The target is MobC, a plasmid mobilization relaxosome protein from Streptomyces.

Target sequence: MNDEEFMQVQARAIALGISVPRTLVEAAIGVPPLTRRERDVLHQELTGLKFLLGNLTNNVNQIARALNSDADVPTRQIRAVLERAAAAAARVEALAEEYRAS

Starting minibinder: SAFEEALQNAAEKLAPYIDRRVDKKGISPEIAESLKASVKDIMENAPTPLEKLMQLAEVFEELQKQ

Predicted starting complex, target first:
Amino acid sequence: MNDEEFMQVQARAIALGISVPRTLVEAAIGVPPLTRRERDVLHQELTGLKFLLGNLTNNVNQIARALNSDADVPTRQIRAVLERAAAAAARVEALAEEYRAS
Amino acid sequence: SAFEEALQNAAEKLAPYIDRRVDKKGISPEIAESLKASVKDIMENAPTPLEKLMQLAEVFEELQKQ
């Protein structure tokens, strides 16, 4: 890497708020050039979606156990799972809209 | 994914549950076979895990109307 190329990588690292080695890794694997703030927001949103999906999974597993034990499954338990699924879909749509318009 | 695994597990428990409702609630064996076929079709063909969840819930609601 020549001096001009290294200066360009340094400038990019400073603008993104990350190290030079990190900048090179992101360029090599094709990570989009998001600012540090934008990456933090995306990470926070994806973390929230992960927890929401985990809660849906737990609720579906609870229903499966009730079905297996021949217990009556209340309709409100099914509706609660569907409401959480709708919330997950809404968060996915909001995240997609935020990052579609650049 | 864990959610897809949970859906598969619930679908597997739903088919024997439907069979027990024939015996315990007197629902038509023909309706029970139709509902079990729907569960299989949903798990094989619905395009997303969330769509699978919504369609399985519809099968369960139909079962409860019987």

All structures and outcomes here are computational predictions, and none was measured in an assay.

The first trial is R20H. The binder's Arg20, on helix 1, hydrogen-bonds to the backbone of target Leu67 and packs against target Asp70, forming a salt bridge. With histidine, predicted affinity is far lower. No reliable binding pose emerges, probably because the shorter, mostly neutral side chain cannot replace arginine's reach and charge.

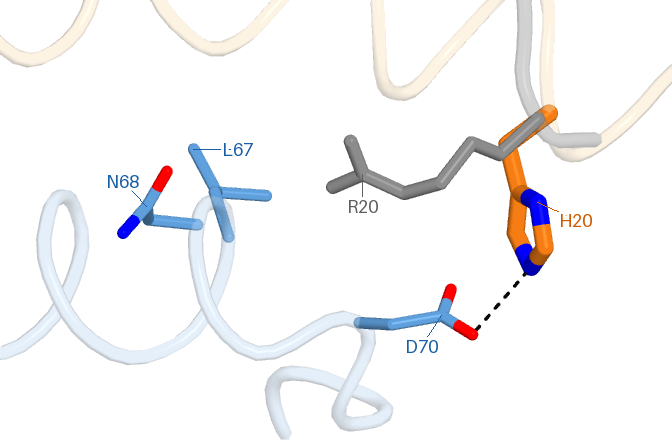
R20H beside target Leu67, Asn68 and Asp70, with the old side chain gray, the new one orange and target residues blue. Throughout, dashed lines are the polar contacts of just the one model drawn; the text goes by what most predictions agree on, which may be fewer bonds.

R20L gives the same arginine, with its links to target Leu67 and Asp70, a hydrophobic replacement. This is predicted to be very damaging. The pose is again uncertain, suggesting that packing cannot stand in for the polar bonds.

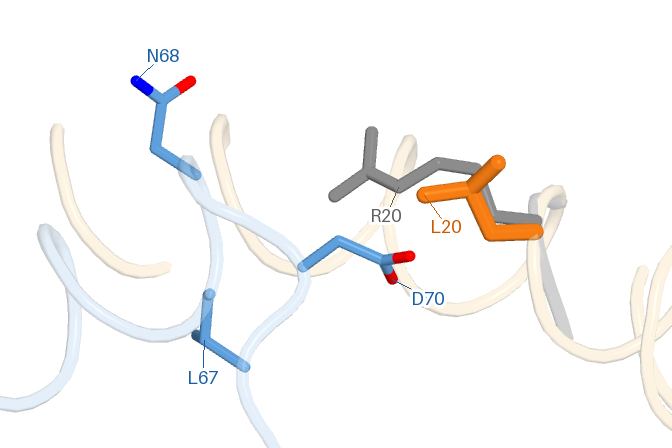
R20L, overlaid on the earlier pose, near target Leu67, Asn68 and Asp70.

L7W enlarges a helix 1 leucine that only grazes target Val60. Predicted affinity falls sharply. The complex has no dependable pose, and the bulky ring may simply not fit here.

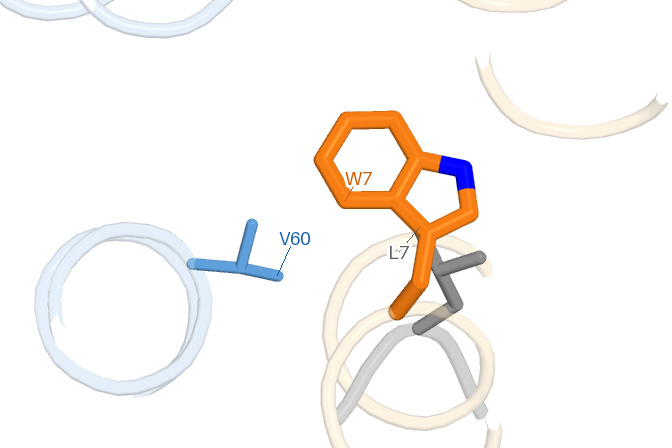
L7W near target Val60.

Next comes F3H, near the start of helix 1, where the binder's Phe3 rests on target Leu56. Predicted affinity is much lower. No convincing pose is found, perhaps because a polar ring is a poor partner for a hydrophobic surface.

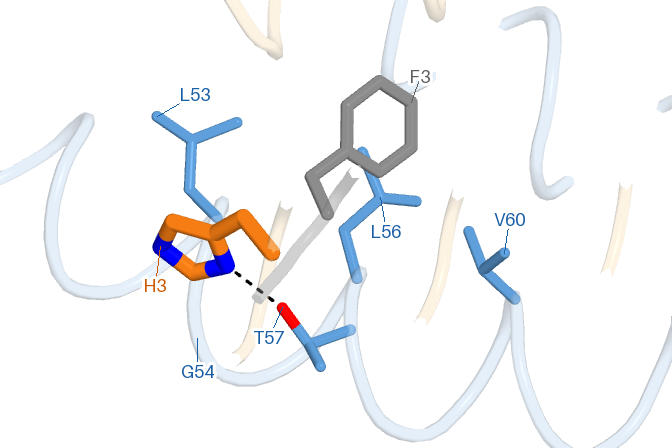
F3H with target Leu53, Leu56, Thr57 and Val60.

A10L replaces a helix 1 alanine that lightly brushes target Val60, Ala64 and Leu67. The change is predicted to be advantageous, and this design becomes the reference for the next comparison. Leu10 packs against target Val60, Ile63 and Ala64, apparently filling hydrophobic space that alanine left empty. Elsewhere, the binder's Phe60 gains target Leu67, while its Arg20 stops packing on Asp70.

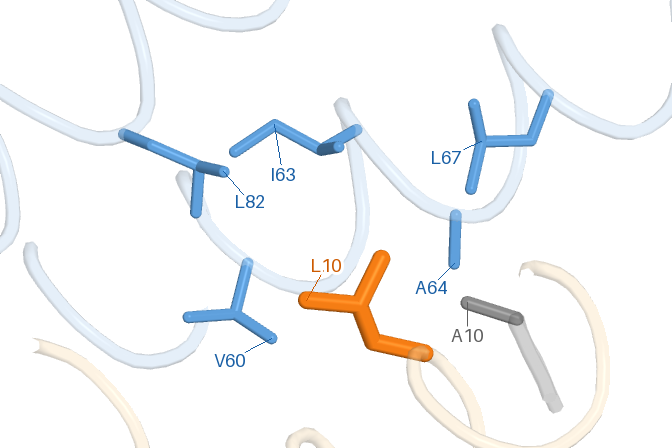
A10L among target Val60, Ile63, Ala64, Leu67 and Leu82.

Y17K swaps out a helix 1 tyrosine that lies against target Leu67. Predicted affinity is lower, so the reference stands. Lysine still reaches Leu67, but its flexible, charged chain probably covers it less well than a flat ring.

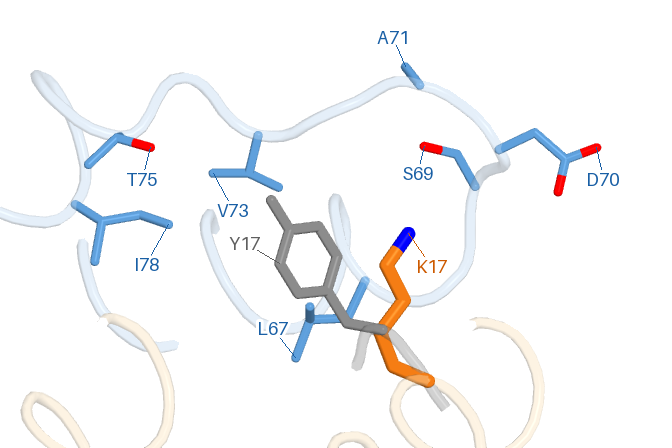
Y17K near target Leu67, Asp70 and Val73.

L14G removes the side chain of another helix 1 residue that packs on target Leu67. Predicted affinity is higher, and the change joins A10L in the reference. Gly14 hardly meets Leu67, but the binder's Tyr17 gains target Asp70 and its Met54 gains target Ala85, while its Phe60 loses target Ile78. Glycine usually destabilizes a helix, so the benefit may come from giving neighbors room to settle.

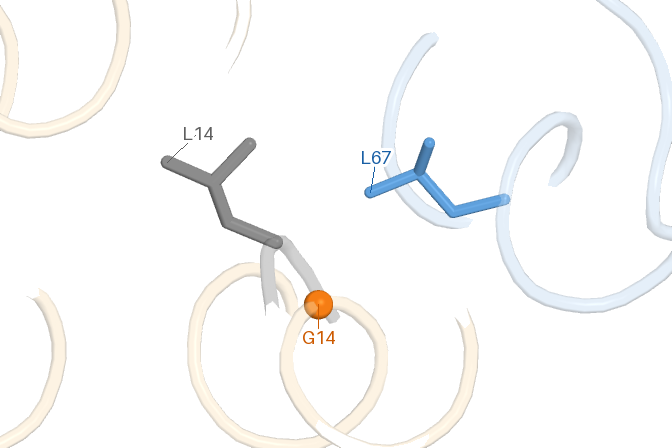
L14G next to target Leu67.

Y17F takes the hydroxyl off the binder's Tyr17, which now touches target Leu67 and Asp70. It is predicted to be tolerated, with about the same affinity, and is not carried forward. Phenylalanine keeps both contacts and adds target Val73, while other contacts are traded, including the loss of a hydrogen bond from binder Gln64 to target Thr75. The ring seems to matter more than the hydroxyl.

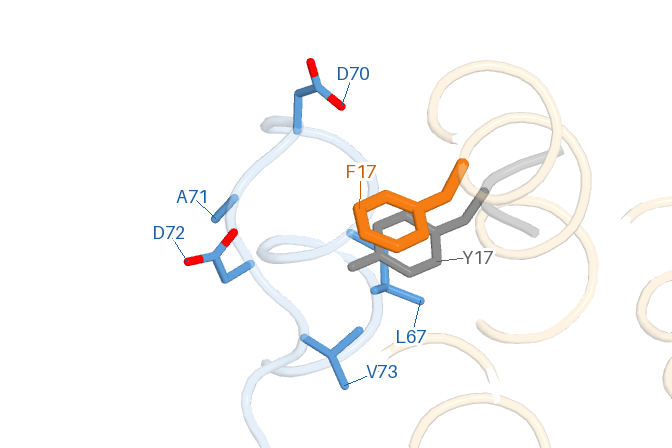
Y17F with target Leu67, Asp70 and Val73.

L7S puts a small polar residue in place of the binder's Leu7, still at the fringe of target Val60. Here predicted affinity drops. Serine makes no lasting target contact, the pose shifts, and binder Leu10 loses target Val60 and Ala64. Taken with the tryptophan result, this suggests that a medium-sized hydrophobic residue helps hold helix 1 in position.

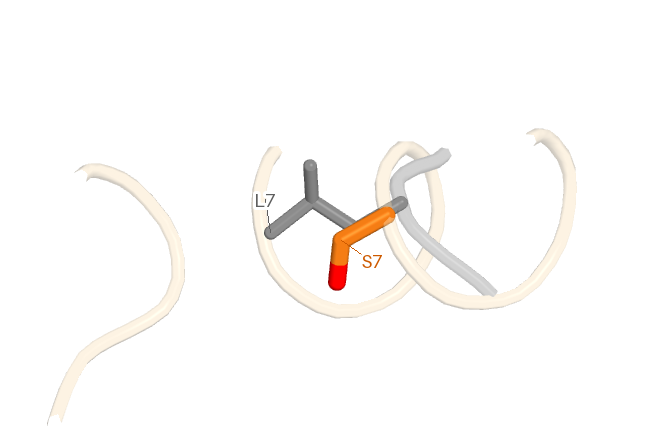
L7S, with the old binder overlaid on the new pose and no target residue close enough to draw.

L53A trims the binder's Leu53, on helix 3, which packs against target Leu56, Val60, Val81 and Ala85. The result is higher predicted affinity, and the reference now carries A10L+L14G+L53A. The pose shifts and Ala53 sits against target Leu82. The binder's Phe3 leaves target Leu56 and Thr57 for Ala85, Ala86 and Ala89, and its Leu50 loses target Ala88. Despite its contacts, the leucine may have been blocking a better fit.

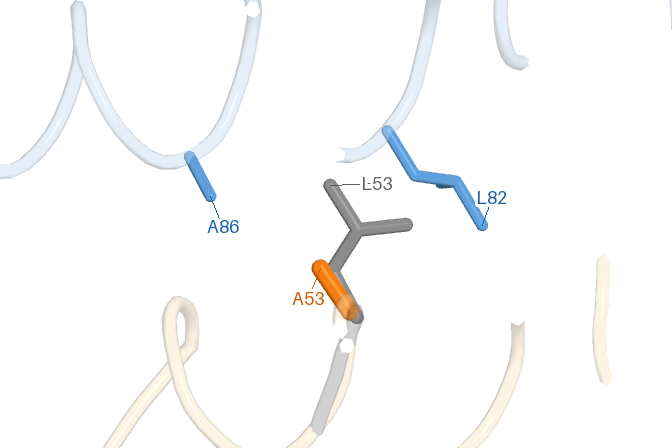
L53A near target Leu82 and Ala86, with the old binder overlaid on the new pose.

Y17E places an acid where the binder's tyrosine meets target Leu67 and Asp70. The change is predicted to be severely damaging. No reliable pose remains; glutamate gives up the ring and is likely repelled by Asp70.

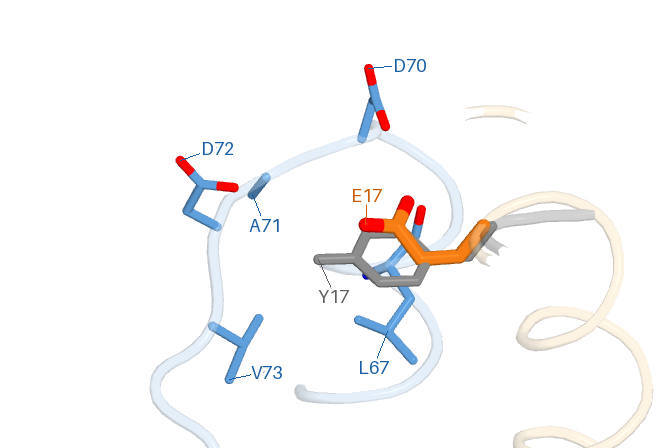
Y17E, overlaid on the earlier pose, near target Leu67, Asp70 and Asp72.

F60D alters the binder's Phe60, on helix 3, which in this reference contacts target Leu67 and Ile78. Predicted affinity is far lower. The binder has no clear placement, plausibly because burying a charge against these hydrophobic residues is costly.

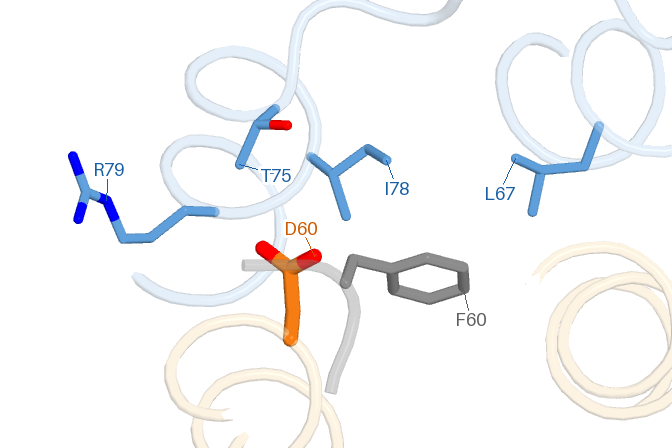
F60D with target Leu67, Thr75, Ile78 and Arg79.

Y17K returns on the current reference, where the tyrosine packs on both target Leu67 and Asp70. This time the loss in predicted affinity is large. The pose is uncertain even though lysine could in principle pair with Asp70. Since either charge does harm and phenylalanine does not, the position appears to need an aromatic ring.

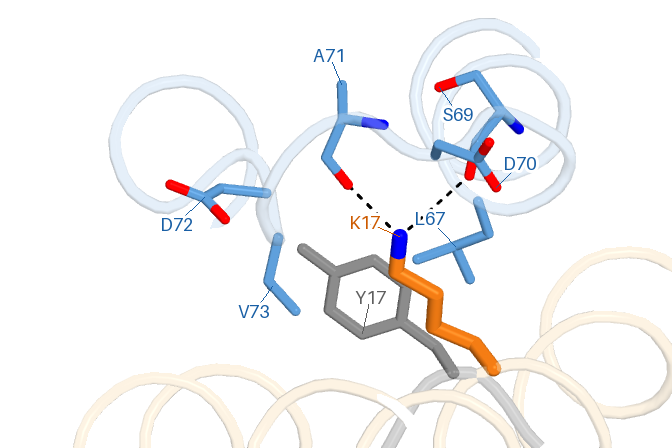
Y17K beside target Leu67, Asp70, Asp72 and Val73.

M54R changes a helix 3 methionine that lies on target Leu82 and Glu83. It is predicted to be damaging. Arg54 instead touches target Ala86 and forms a salt bridge with Glu93. The binder's Tyr17 gains hydrogen bonds to the target backbone, but its Phe3, Leu10 and Lys13 lose target Ala86, Ile63 and Ala64, respectively. The new polar bonds seem not to repay the lost packing.

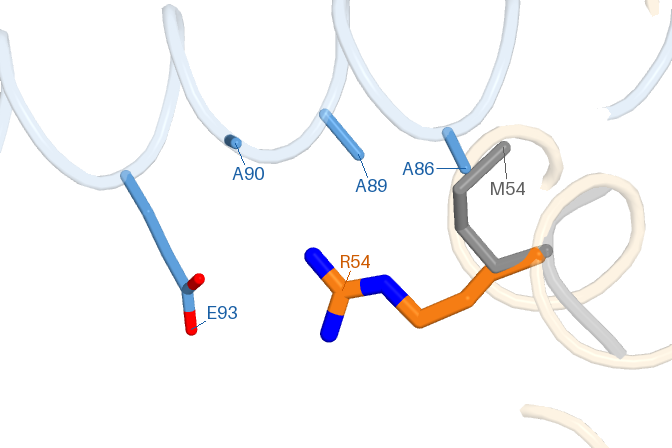
M54R near target Ala86, Ala89 and Glu93, with the old binder overlaid on the new pose.

F3L shrinks the binder's Phe3, which now spans target Leu53, Ala85, Ala86 and Ala89. Predicted affinity goes down. Leucine keeps only Ala85, so hydrophobicity alone is probably not enough without the broad ring.

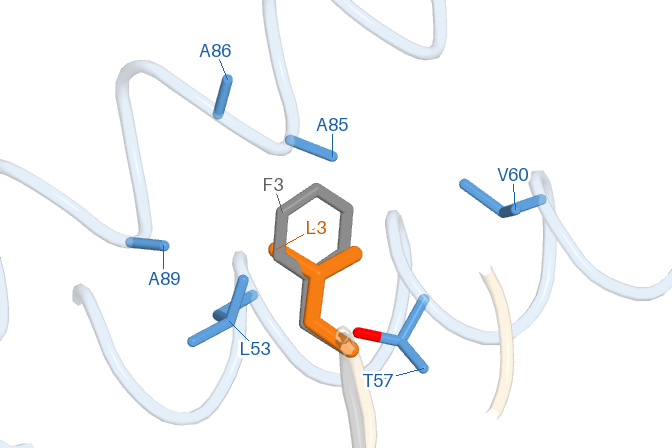
F3L among target Leu53, Ala85, Ala86 and Ala89.

E58R reverses the charge of a helix 3 glutamate in marginal contact with target Arg79. The variant has lower predicted affinity. Arg58 finds no stable partner, while binder Phe3 loses target Ala86 and Ala89 and binder Met54 loses target Glu83. Repulsion from Arg79 may nudge the binder, though the contacts do not establish this.

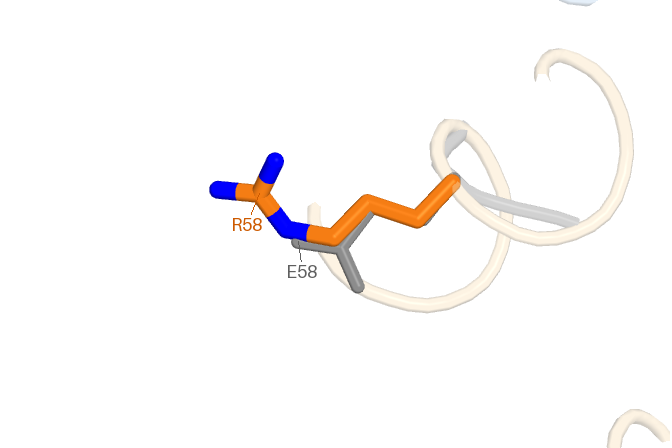
E58R, with the old binder overlaid on the new pose and no target residue near enough to draw.

G14Q restores a side chain at the binder's Gly14, which just skims target Leu67. Predicted affinity is much lower. Glutamine adds no real contact with Leu67, and the same Phe3 and Met54 contacts disappear as with E58R. Like the original leucine, it may occupy space the complex needs for a close fit.

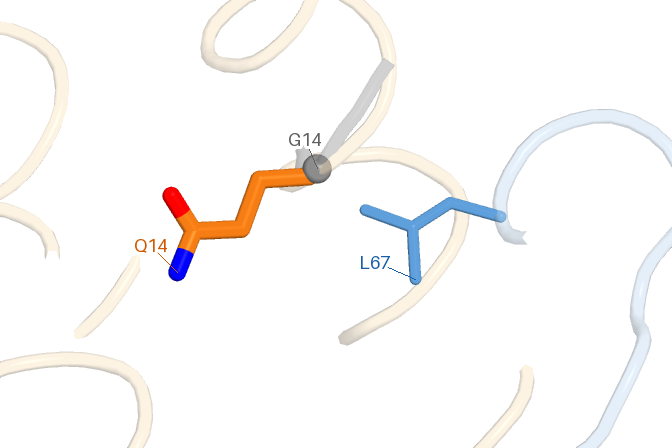
G14Q next to target Leu67.

The best design overall is A10L+L14G+L53A, with a confidently modelled interface and far higher predicted affinity than the starting design.

Final sequence: SAFEEALQNLAEKGAPYIDRRVDKKGISPEIAESLKASVKDIMENAPTPLEKAMQLAEVFEELQKQ

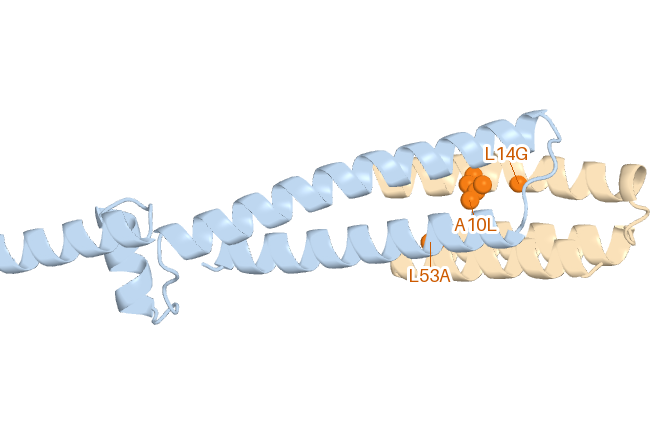
The final complex, with the target pale blue, the binder pale orange and side chains that differ from the start as orange spheres.

Against MobC, the predictions favor hydrophobic packing from binder helices 1 and 3, with positive charge facing the target's acidic loop. On the binder, they favor leucine at position 10 against target Val60, Ile63, Ala64 and Leu82, and methionine at 54 against Leu82 and Glu83. Aromatic rings suit three binder positions: phenylalanine at 3 against target Leu53 and the patch of Ala85, Ala86 and Ala89; tyrosine or phenylalanine at 17 against Leu67 and Asp70; and phenylalanine at 60 against Leu67 and Ile78.

The binder's Arg20 is favored for its bonds to target Asp70 and the Leu67 backbone. Other modelled salt bridges join binder Arg21, Lys24 and Glu61 to target Asp72, Asp70 and Arg79, respectively, though no trial changed those residues.

The predictions also favor room for a close fit, with glycine at binder position 14 and alanine at 53, and they favor keeping binder Leu7 and Glu58 despite their scant contact. The changes to avoid in the binder are a charge at 17, 54 or 60, histidine or leucine at 3 or 20, tryptophan or serine at 7, arginine at 58, and added bulk at 14 or 53.